# Shaping a minibinder against an archaeal Suppressor of fused-like protein

The target is a Suppressor of fused-like domain-containing protein from a Candidatus Helarchaeota archaeon, possibly just one domain of it.

Target sequence: MGPLNGIILSIVDEKGPHPQFWYPNFASFAEIYNSAVKSFSIMIGEKTYREKSPRELTCFGILPFPDVKSIGFIHFFGTEDIRTPKKMEGDLPSTITLLFPESYRDEVCKKSPKLHQFLERESKDLWSSLQNDNSSSDILSEFYHKIEKYFDNL

Starting binder, 70 residues: MEESRREFRRLVREAIRTGSASPFLRKLHSDPDFRIVYREAVVRSDSLVIIVTHIATTQIFRQVYLGEPN

Here is the predicted structure of the unmutated complex.
């Protein structure tokens, strides 16, 4: 049994913040939706979020998600959205939220710089693969286990 | 902290009424006690936080990425 309870990939677009992909099916949609919105709540006051384009937005946060019995590591980044109209030429504000059991809080905090670096390397390719492939559950499952292996070997 | 909790509720209600989170965000940026109140509400998944997050991120998206006026 690995260290993750789940992962959620979320965006902000014209409909606001919402989840796009999650794995496994670890909670109700309402819980997943609220977790996606909560992942963006940390960034609202950040000067960087207000002043920079989404492709320049890369940072992380750590936050309790008690409704899903987790401590969350939240990676913020920009992602290309192929649905974007021609006149809207920027990356969308995006998150990858890794949900660990609450008992992992100290370990997640200690490992957070390396975890952030890993996600910086992996997030663009992951998101591109999910948008271009009908096998999104296989891609998510593979990434989930890749994160678990990486986290355990830190 | 009681004043900051009242102000939190007031500014979220204002954002709902007007559709603009700008006063809320300015207070959040400038006031450390307000940030404490906000973070506590975030941790407990307060419905006002969820609402204001939706308003704020949608506002920024429309202004920055769709070019809509303020």
């Amino acid at each position: 049994m690995g260290p993750l309870n789940g992962i959620i990939l979320s965006i902000v677009d014209e409909k606001g913040p919402h989840p796009q992909f999650w794995y496994p099916n670890f909670a109700s949609f309402a819980e997943i939706y609220n977790s996606a919105v909560k992942s963006f709540s940390i960034m609202i006051g950040e000067k960087t979020y207000r002043e920079k384009s989404p492709r320049e937005l890369t940072c992380f946060g750590i936050l309790p998600f008690p409704d899903v019995k987790s401590i969350g590591f939240i990676h913020f980044f920009g992602t290309e959205d192929i649905r974007t109209p021609k006149k809207m030429e920027g990356d969308l504000p995006s998150t990858i939220t890794l949900l660990f059991p609450e008992s992992y809080r100290d370990e997640v905090c200690k490992k957070s710089p390396k975890l952030h670096q890993f996600l910086e390397r992996e997030s663009k390719d992951l998101w591109s693969s999910l948008q271009n492939d009908n096998s999104s559950s296989d891609i998510l499952s593979e990434f989930y286990h890749k994160i678990e292996k990486y986290f355990d070997n830190l | 902290m009681e004043e900051s909790r009242r102000e939190f509720r007031r500014l979220v209600r204002e954002a709902i009424r007007t559709g603009s989170a700008s006063p809320f965000l300015r207070k959040l940026h400038s006031d450390p006690d307000f940030r404490i109140v906000y973070r506590e509400a975030v941790v407990r998944s307060d419905s006002l936080v969820i609402i204001v997050t939706h308003i704020a991120t949608t506002q920024i998206f429309r202004q920055v990425y769709l070019g809509e006026p303020n």

The site includes the target's helical stretch from Y33 to I44, strand residues V12, P17, I62 to P64, L92 and P93, and nearby loops. Nothing here is measured: all structures and outcomes are computed.

Each variant is made from, and compared with, the best design so far, called the reference. Substitutions are always in the binder, and target residues are identified as such.

## Helices 2 and 3 and the end of helix 4

What does R39->Y + V43->D do? R39 hydrogen-bonds to the backbone of target I62, while V43 lies against target P64 and bonds through its backbone to target K38.

Result: The variant ranks far lower, with no reliable binding geometry. Losing the arginine's bond could matter, but the two substitutions cannot be separated here.

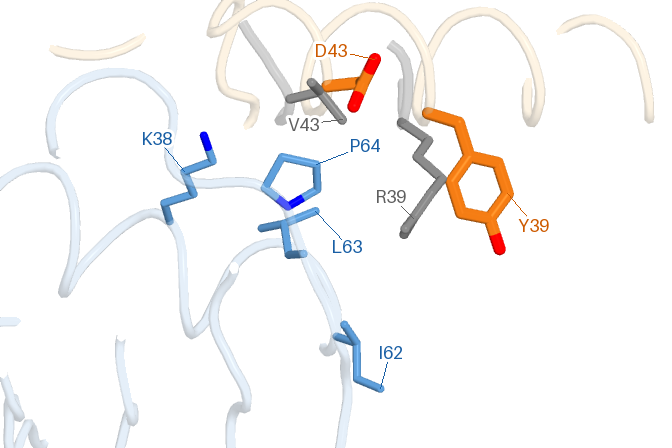
R39->Y + V43->D laid onto the reference pose near target K38, I62, L63 and P64, with old side chains gray, new ones orange and target residues blue. Dashes in these pictures mark polar contacts in a single prediction; a bond that most other predictions lack is treated as absent in the text.

How does F61->M + Y65->L compare? F61 rests on target V12, D13, E14, M88 and L92, and Y65 on target P54, M88 and P93.

Result: The change is predicted to be tolerated. M61 touches target V12, D13 and P93, while L65 only grazes the surface. A flexible nonpolar chain seems able to replace the ring at 61.

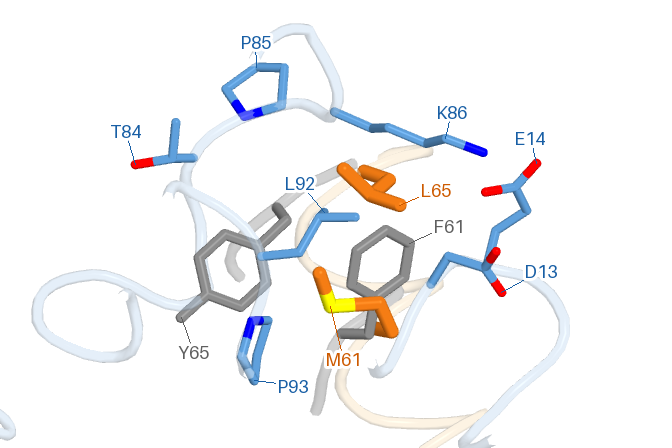
F61->M + Y65->L near target D13, E14, L92 and P93.

What follows from H29->L + R39->W? H29 touches target K47, and R39 bonds to the target I62 backbone.

Result: This is a far poorer predicted binder, which the model cannot place with confidence. Both variants with a ring at 39 fare badly, suggesting that bulk fits poorly there, though each carries a second substitution.

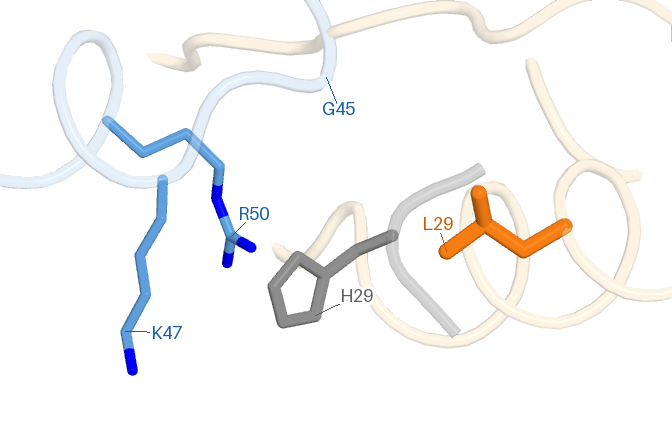
H29->L laid onto the reference pose near target G45, K47 and R50.

What about F61->D + Y65->R? The two rings together cover target V12, P54, M88, L92 and P93.

Result: The pair is computed to be strongly unfavorable. D61 touches target D13 and bonds to the target E14 backbone, while R65 hardly makes contact. Nonpolar cover is lost, and a carboxylate beside two target acids probably adds repulsion.

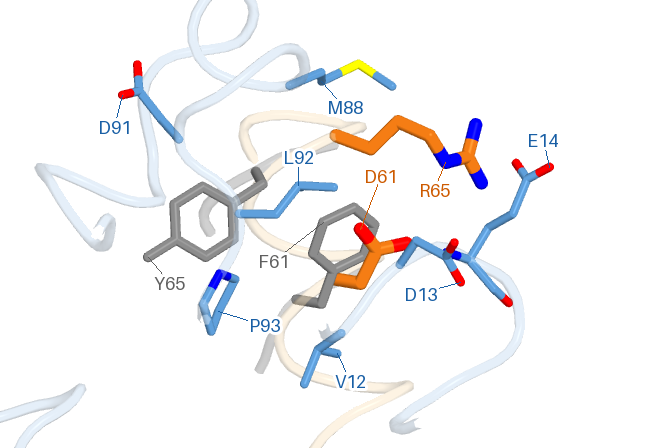
F61->D + Y65->R near target V12, D13, E14, M88 and L92.

## The middle of helix 4 and its surroundings

What happens with Y38->F + T57->V? Y38 touches target S41 and bonds to its backbone, and T57 touches target V12.

Result: The variant ranks higher and becomes the reference. F38 meets target S41 and I44, and V57 contacts target V12, P17, F40 and M43. Exchanging threonine's hydroxyl for a methyl plausibly suits this nonpolar pocket, though either substitution could contribute.

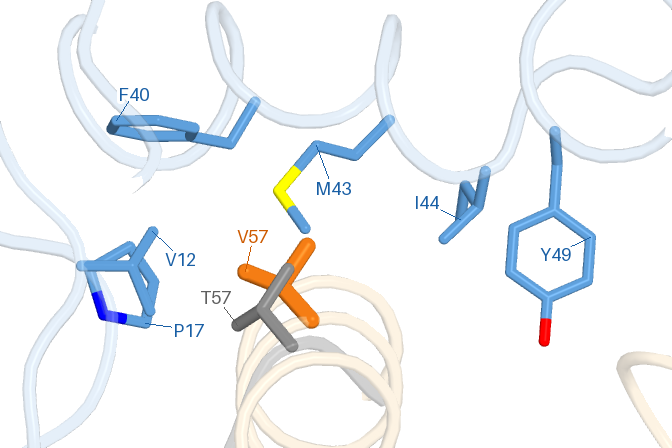
T57->V among target V12, P17, F40 and M43.

How does V42->T + I60->S fare? V42 lies against target K38, S41 and L63, and I60 against target M43, I44 and Y49.

Result: The change is predicted to be damaging. T42 keeps its backbone bond to target K38 but packs only against target L63, and S60 merely brushes target Y49 and R50. Reduced nonpolar contact at either position could be responsible.

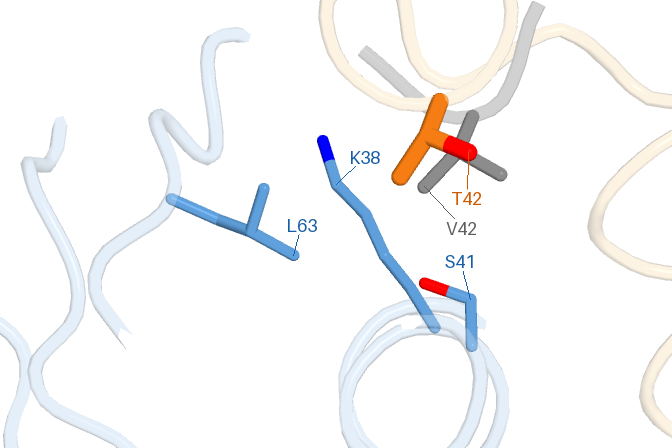
V42->T near target K38, S41 and L63.

What is the effect of S4->A + H54->Y? S4 has no lasting contact. H54 touches target P17, Y33 and V37, and hydrogen-bonds to that tyrosine.

Result: The ranking is essentially unchanged. A4 stays off the target, while Y54 touches target G16, P17 and V37 and bonds to the target K15 backbone. One ring and hydrogen bond apparently replace another.

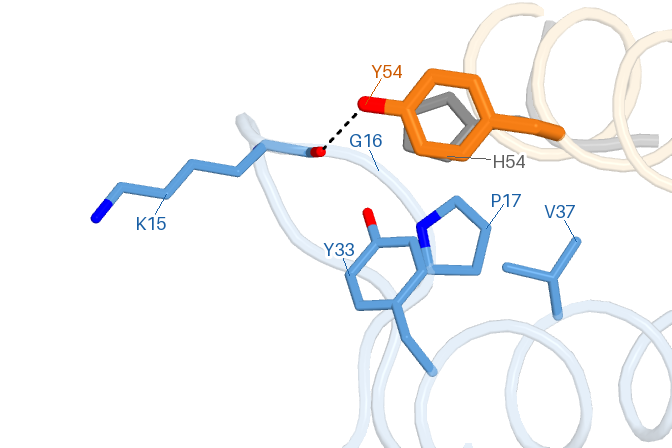
H54->Y near target K15, G16, P17, Y33 and V37.

Where does I50->R + V57->T rank? I50 rests on target N34, V37 and K38, and V57 sits in the pocket by target F40.

Result: It ranks lower. R50 no longer touches target K38, and T57 loses target P17 and F40 while gaining target I44. A hydroxyl may suit the pocket less well, and arginine may be unwelcome near the target's lysine.

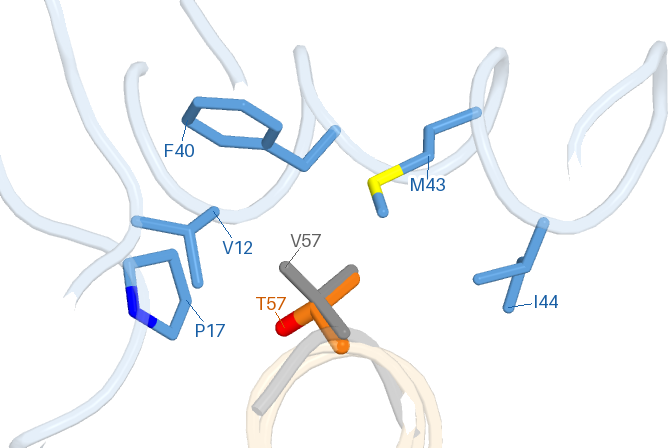
V57->T among target V12, P17, F40, M43 and I44.

## The flanks of the site

What does V43->L + Y65->E do? V43 touches target P64, and Y65 now covers target P54, R55 and P93.

Result: The variant is a poorer predicted binder. L43 keeps the proline contact, but E65 touches only target M88. Since leucine at 65 is tolerated in an earlier variant, charge may matter more than losing the ring, although L43 may also contribute.

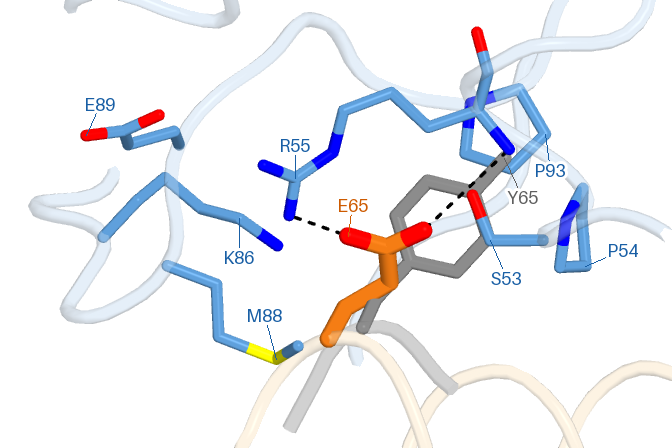
Y65->E near target P54, R55, M88 and P93.

And R35->I + R39->K? R35 touches target E46, while R39 only skims target I62 and L63 in this reference.

Result: The pair is computed to be neutral. I35 grazes target K47, and K39 has no lasting contact. Neither arginine seems essential here, so the earlier results with rings at 39 need not reflect a lost bond.

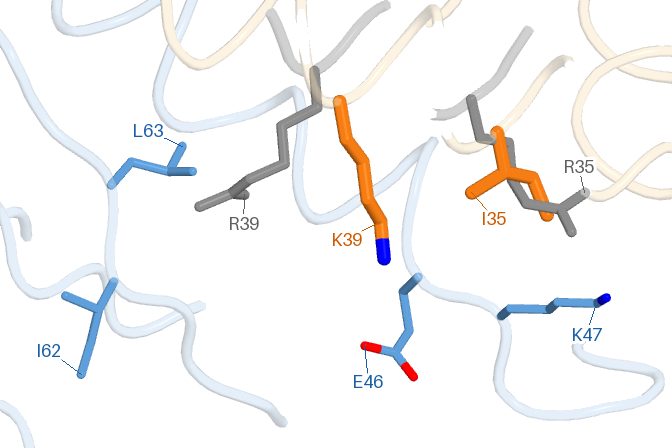
R35->I + R39->K near target E46, K47, I62 and L63.

What comes of F24->M + I50->D? F24 brushes target I44, and I50 rests on target N34, V37 and K38.

Result: The change is computed to be unfavorable. M24 makes no stable contact, and D50 scarcely reaches target V37 and K38. Both variants with a charge at 50 rank lower, consistent with a preference for nonpolar cover over the target's valine.

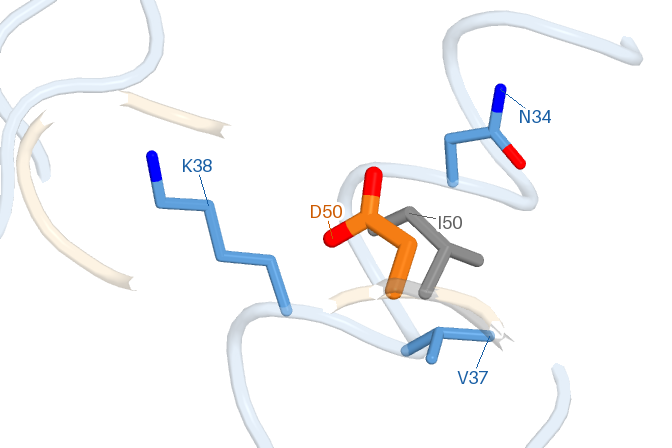
I50->D near target N34, V37 and K38.

## Around the target's K38 helix

How does V42->T + V57->P compare? V42 contacts target K38, S41 and L63, and V57 contacts target V12, P17, F40 and M43.

Result: The variant ranks far lower and has no dependable pose. Proline lacks the backbone NH a helix needs and probably distorts helix 4, though T42 may share the blame.

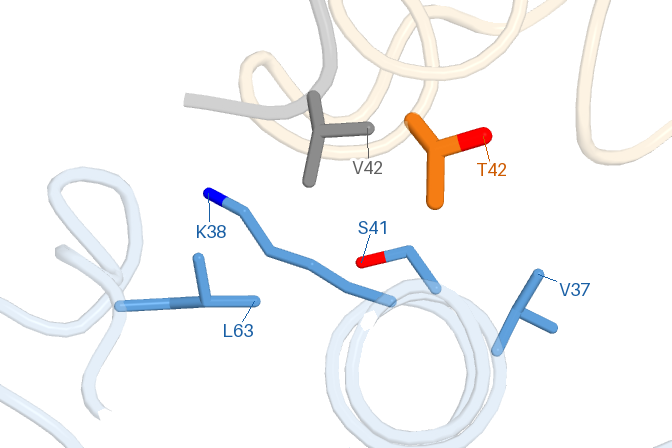
V42->T near target V37, K38, S41 and L63.

What about V43->D + T53->I? V43 touches target P64, and T53 touches target V37 and S41.

Result: The pair is predicted to be advantageous and becomes the reference. D43 keeps the proline contact and bonds through its backbone to target K38. I53 meets the same partners as threonine, perhaps burying more nonpolar surface. Neither earns sole credit, but accepting D43 here makes Y39 the likelier problem in the first variant.

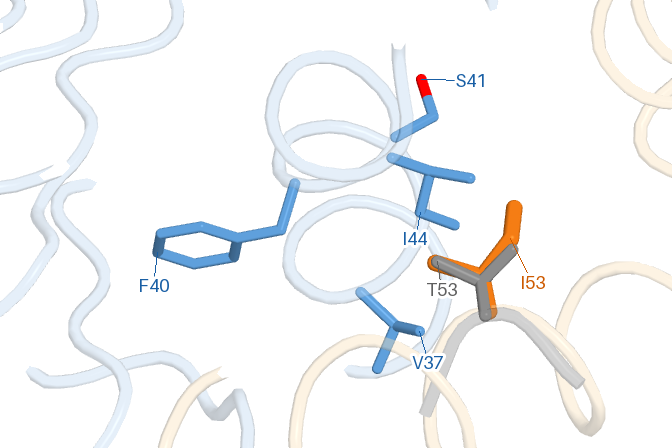
T53->I near target V37, F40, S41 and I44.

What changes with D43->E + V64->T? D43 contacts target K38 and P64, and V64 touches target P54.

Result: The variant ranks about level. E43 keeps both contacts, while T64 only grazes target I82. The acid's length seems unimportant, as expected when the hydrogen bond comes from the backbone.

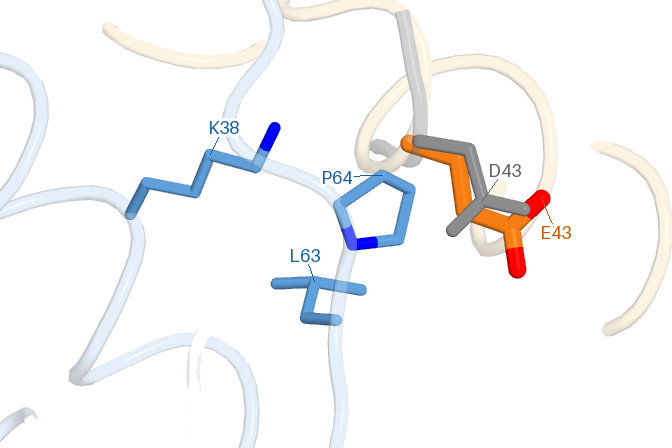
D43->E near target K38, L63 and P64.

How does I53->M + F61->D fare? I53 touches target V37 and S41, and F61 spans target V12, D13, E14, M88, L92 and P93.

Result: This is a much poorer predicted binder. M53 shifts onto target F40, S41 and I44, while D61 keeps only target V12. Both variants containing D61 drop sharply, which points to the loss of nonpolar cover there.

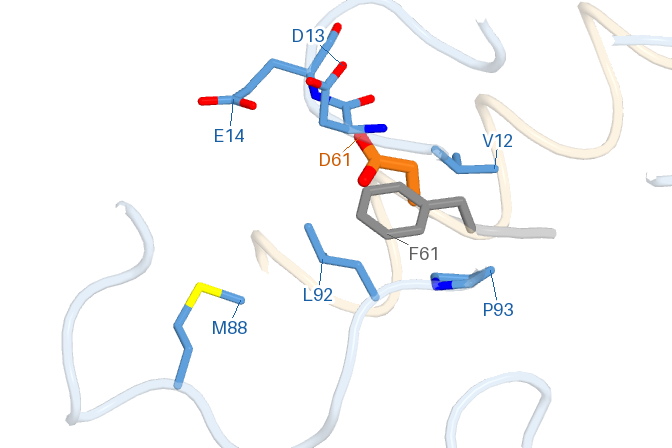
F61->D near target V12, D13, E14, M88, L92 and P93.

## The target surface from V12 to R55

What does R35->K + I60->M do? R35 now forms a salt bridge with target E46, and I60 lies against target I44 and Y49.

Result: It is predicted to be tolerated. K35 bonds to the target G45 backbone, and M60 touches target I44 and R50. The salt bridge appears dispensable, and methionine seems to preserve packing that serine cannot.

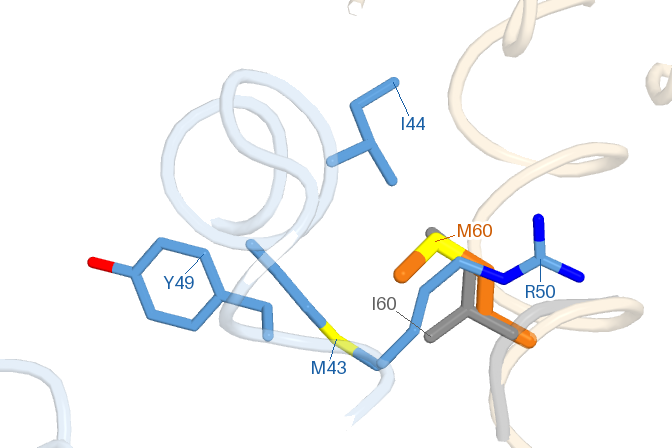
I60->M near target M43, I44, Y49 and R50.

And V64->L + Y65->M? V64 touches target P54. Y65 covers target P54, R55 and P93 and hydrogen-bonds to the first two.

Result: The ranking barely moves. L64 keeps its contact, while M65 touches only target M88. The contacts do not explain why losing so much costs so little.

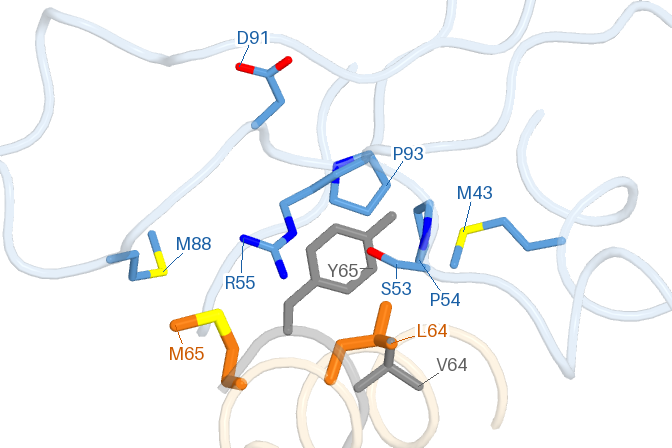
V64->L + Y65->M near target P54, R55, M88 and P93.

What is the effect of F38->Y + L48->D? F38 touches target I44, and L48 has no lasting contact.

Result: The pair is computed to be neutral. Y38 keeps its partner and regains the bond to the target S41 backbone, while D48 stays off the target. Either ring seems to serve, suggesting that V57 drives the earlier gain from Y38->F + T57->V.

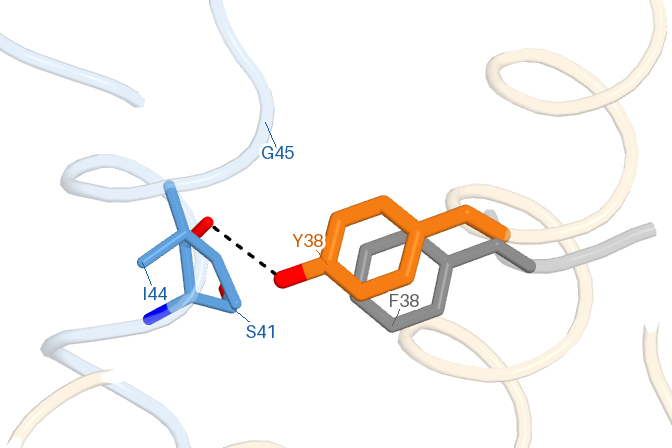
F38->Y near target S41, I44 and G45.

Where does R35->P + V57->D rank? R35 pairs with target E46, and V57 contacts target V12, P17, F40 and M43.

Result: It ranks lower. P35 loses contact, and D57 bonds to target Y49 but gives up target V12 and M43. Burying a charge probably costs more than that bond repays, and proline may also disturb helix 3.

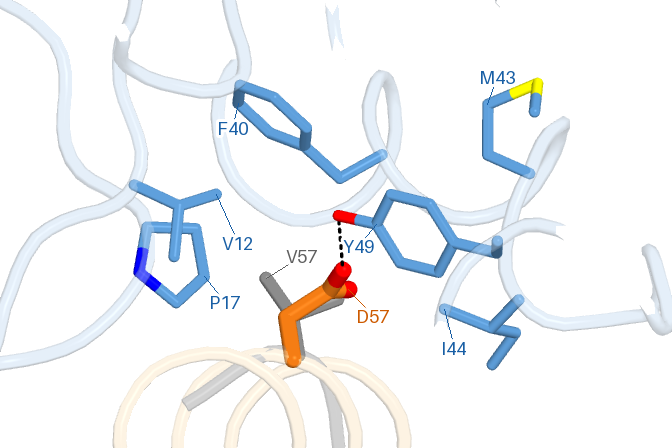
V57->D among target V12, P17, F40, M43 and Y49.

## What this target wants from a binder

The best design carries Y38->F + V43->D + T53->I + T57->V. It ranks far higher than the start, with a confidently predicted interface.

Final binder: MEESRREFRRLVREAIRTGSASPFLRKLHSDPDFRIVFREAVDRSDSLVIIVIHIAVTQIFRQVYLGEPN

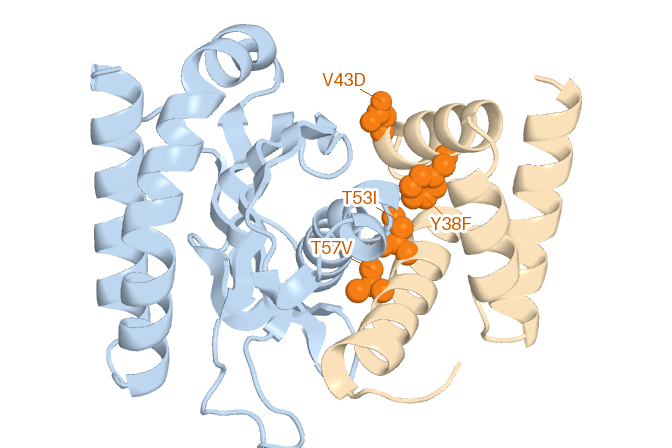
The final complex, with the target pale blue, the binder pale orange and side chains that differ from the start as orange spheres.

The predictions favor a largely nonpolar face on binder helix 4, although paired substitutions leave each position's share uncertain. Valine is preferred at 57, in the pocket of target V12, P17, F40 and M43. Phenylalanine or methionine suits 61, isoleucine suits 50 and 53 over target V37, and isoleucine or methionine suits 60 beside target I44. Position 54 accepts histidine or tyrosine, and 65 accepts tyrosine, leucine or methionine.

On helix 3, the predictions favor keeping V42 against target K38 and L63, with either phenylalanine or tyrosine at 38 and either acid at 43. The salt bridge from 35 appears optional.

The computed outcomes argue against charges at 50, 57, 65 and especially 61, small polar residues at 42, 57 and 60, large rings at 39, and proline within these helices.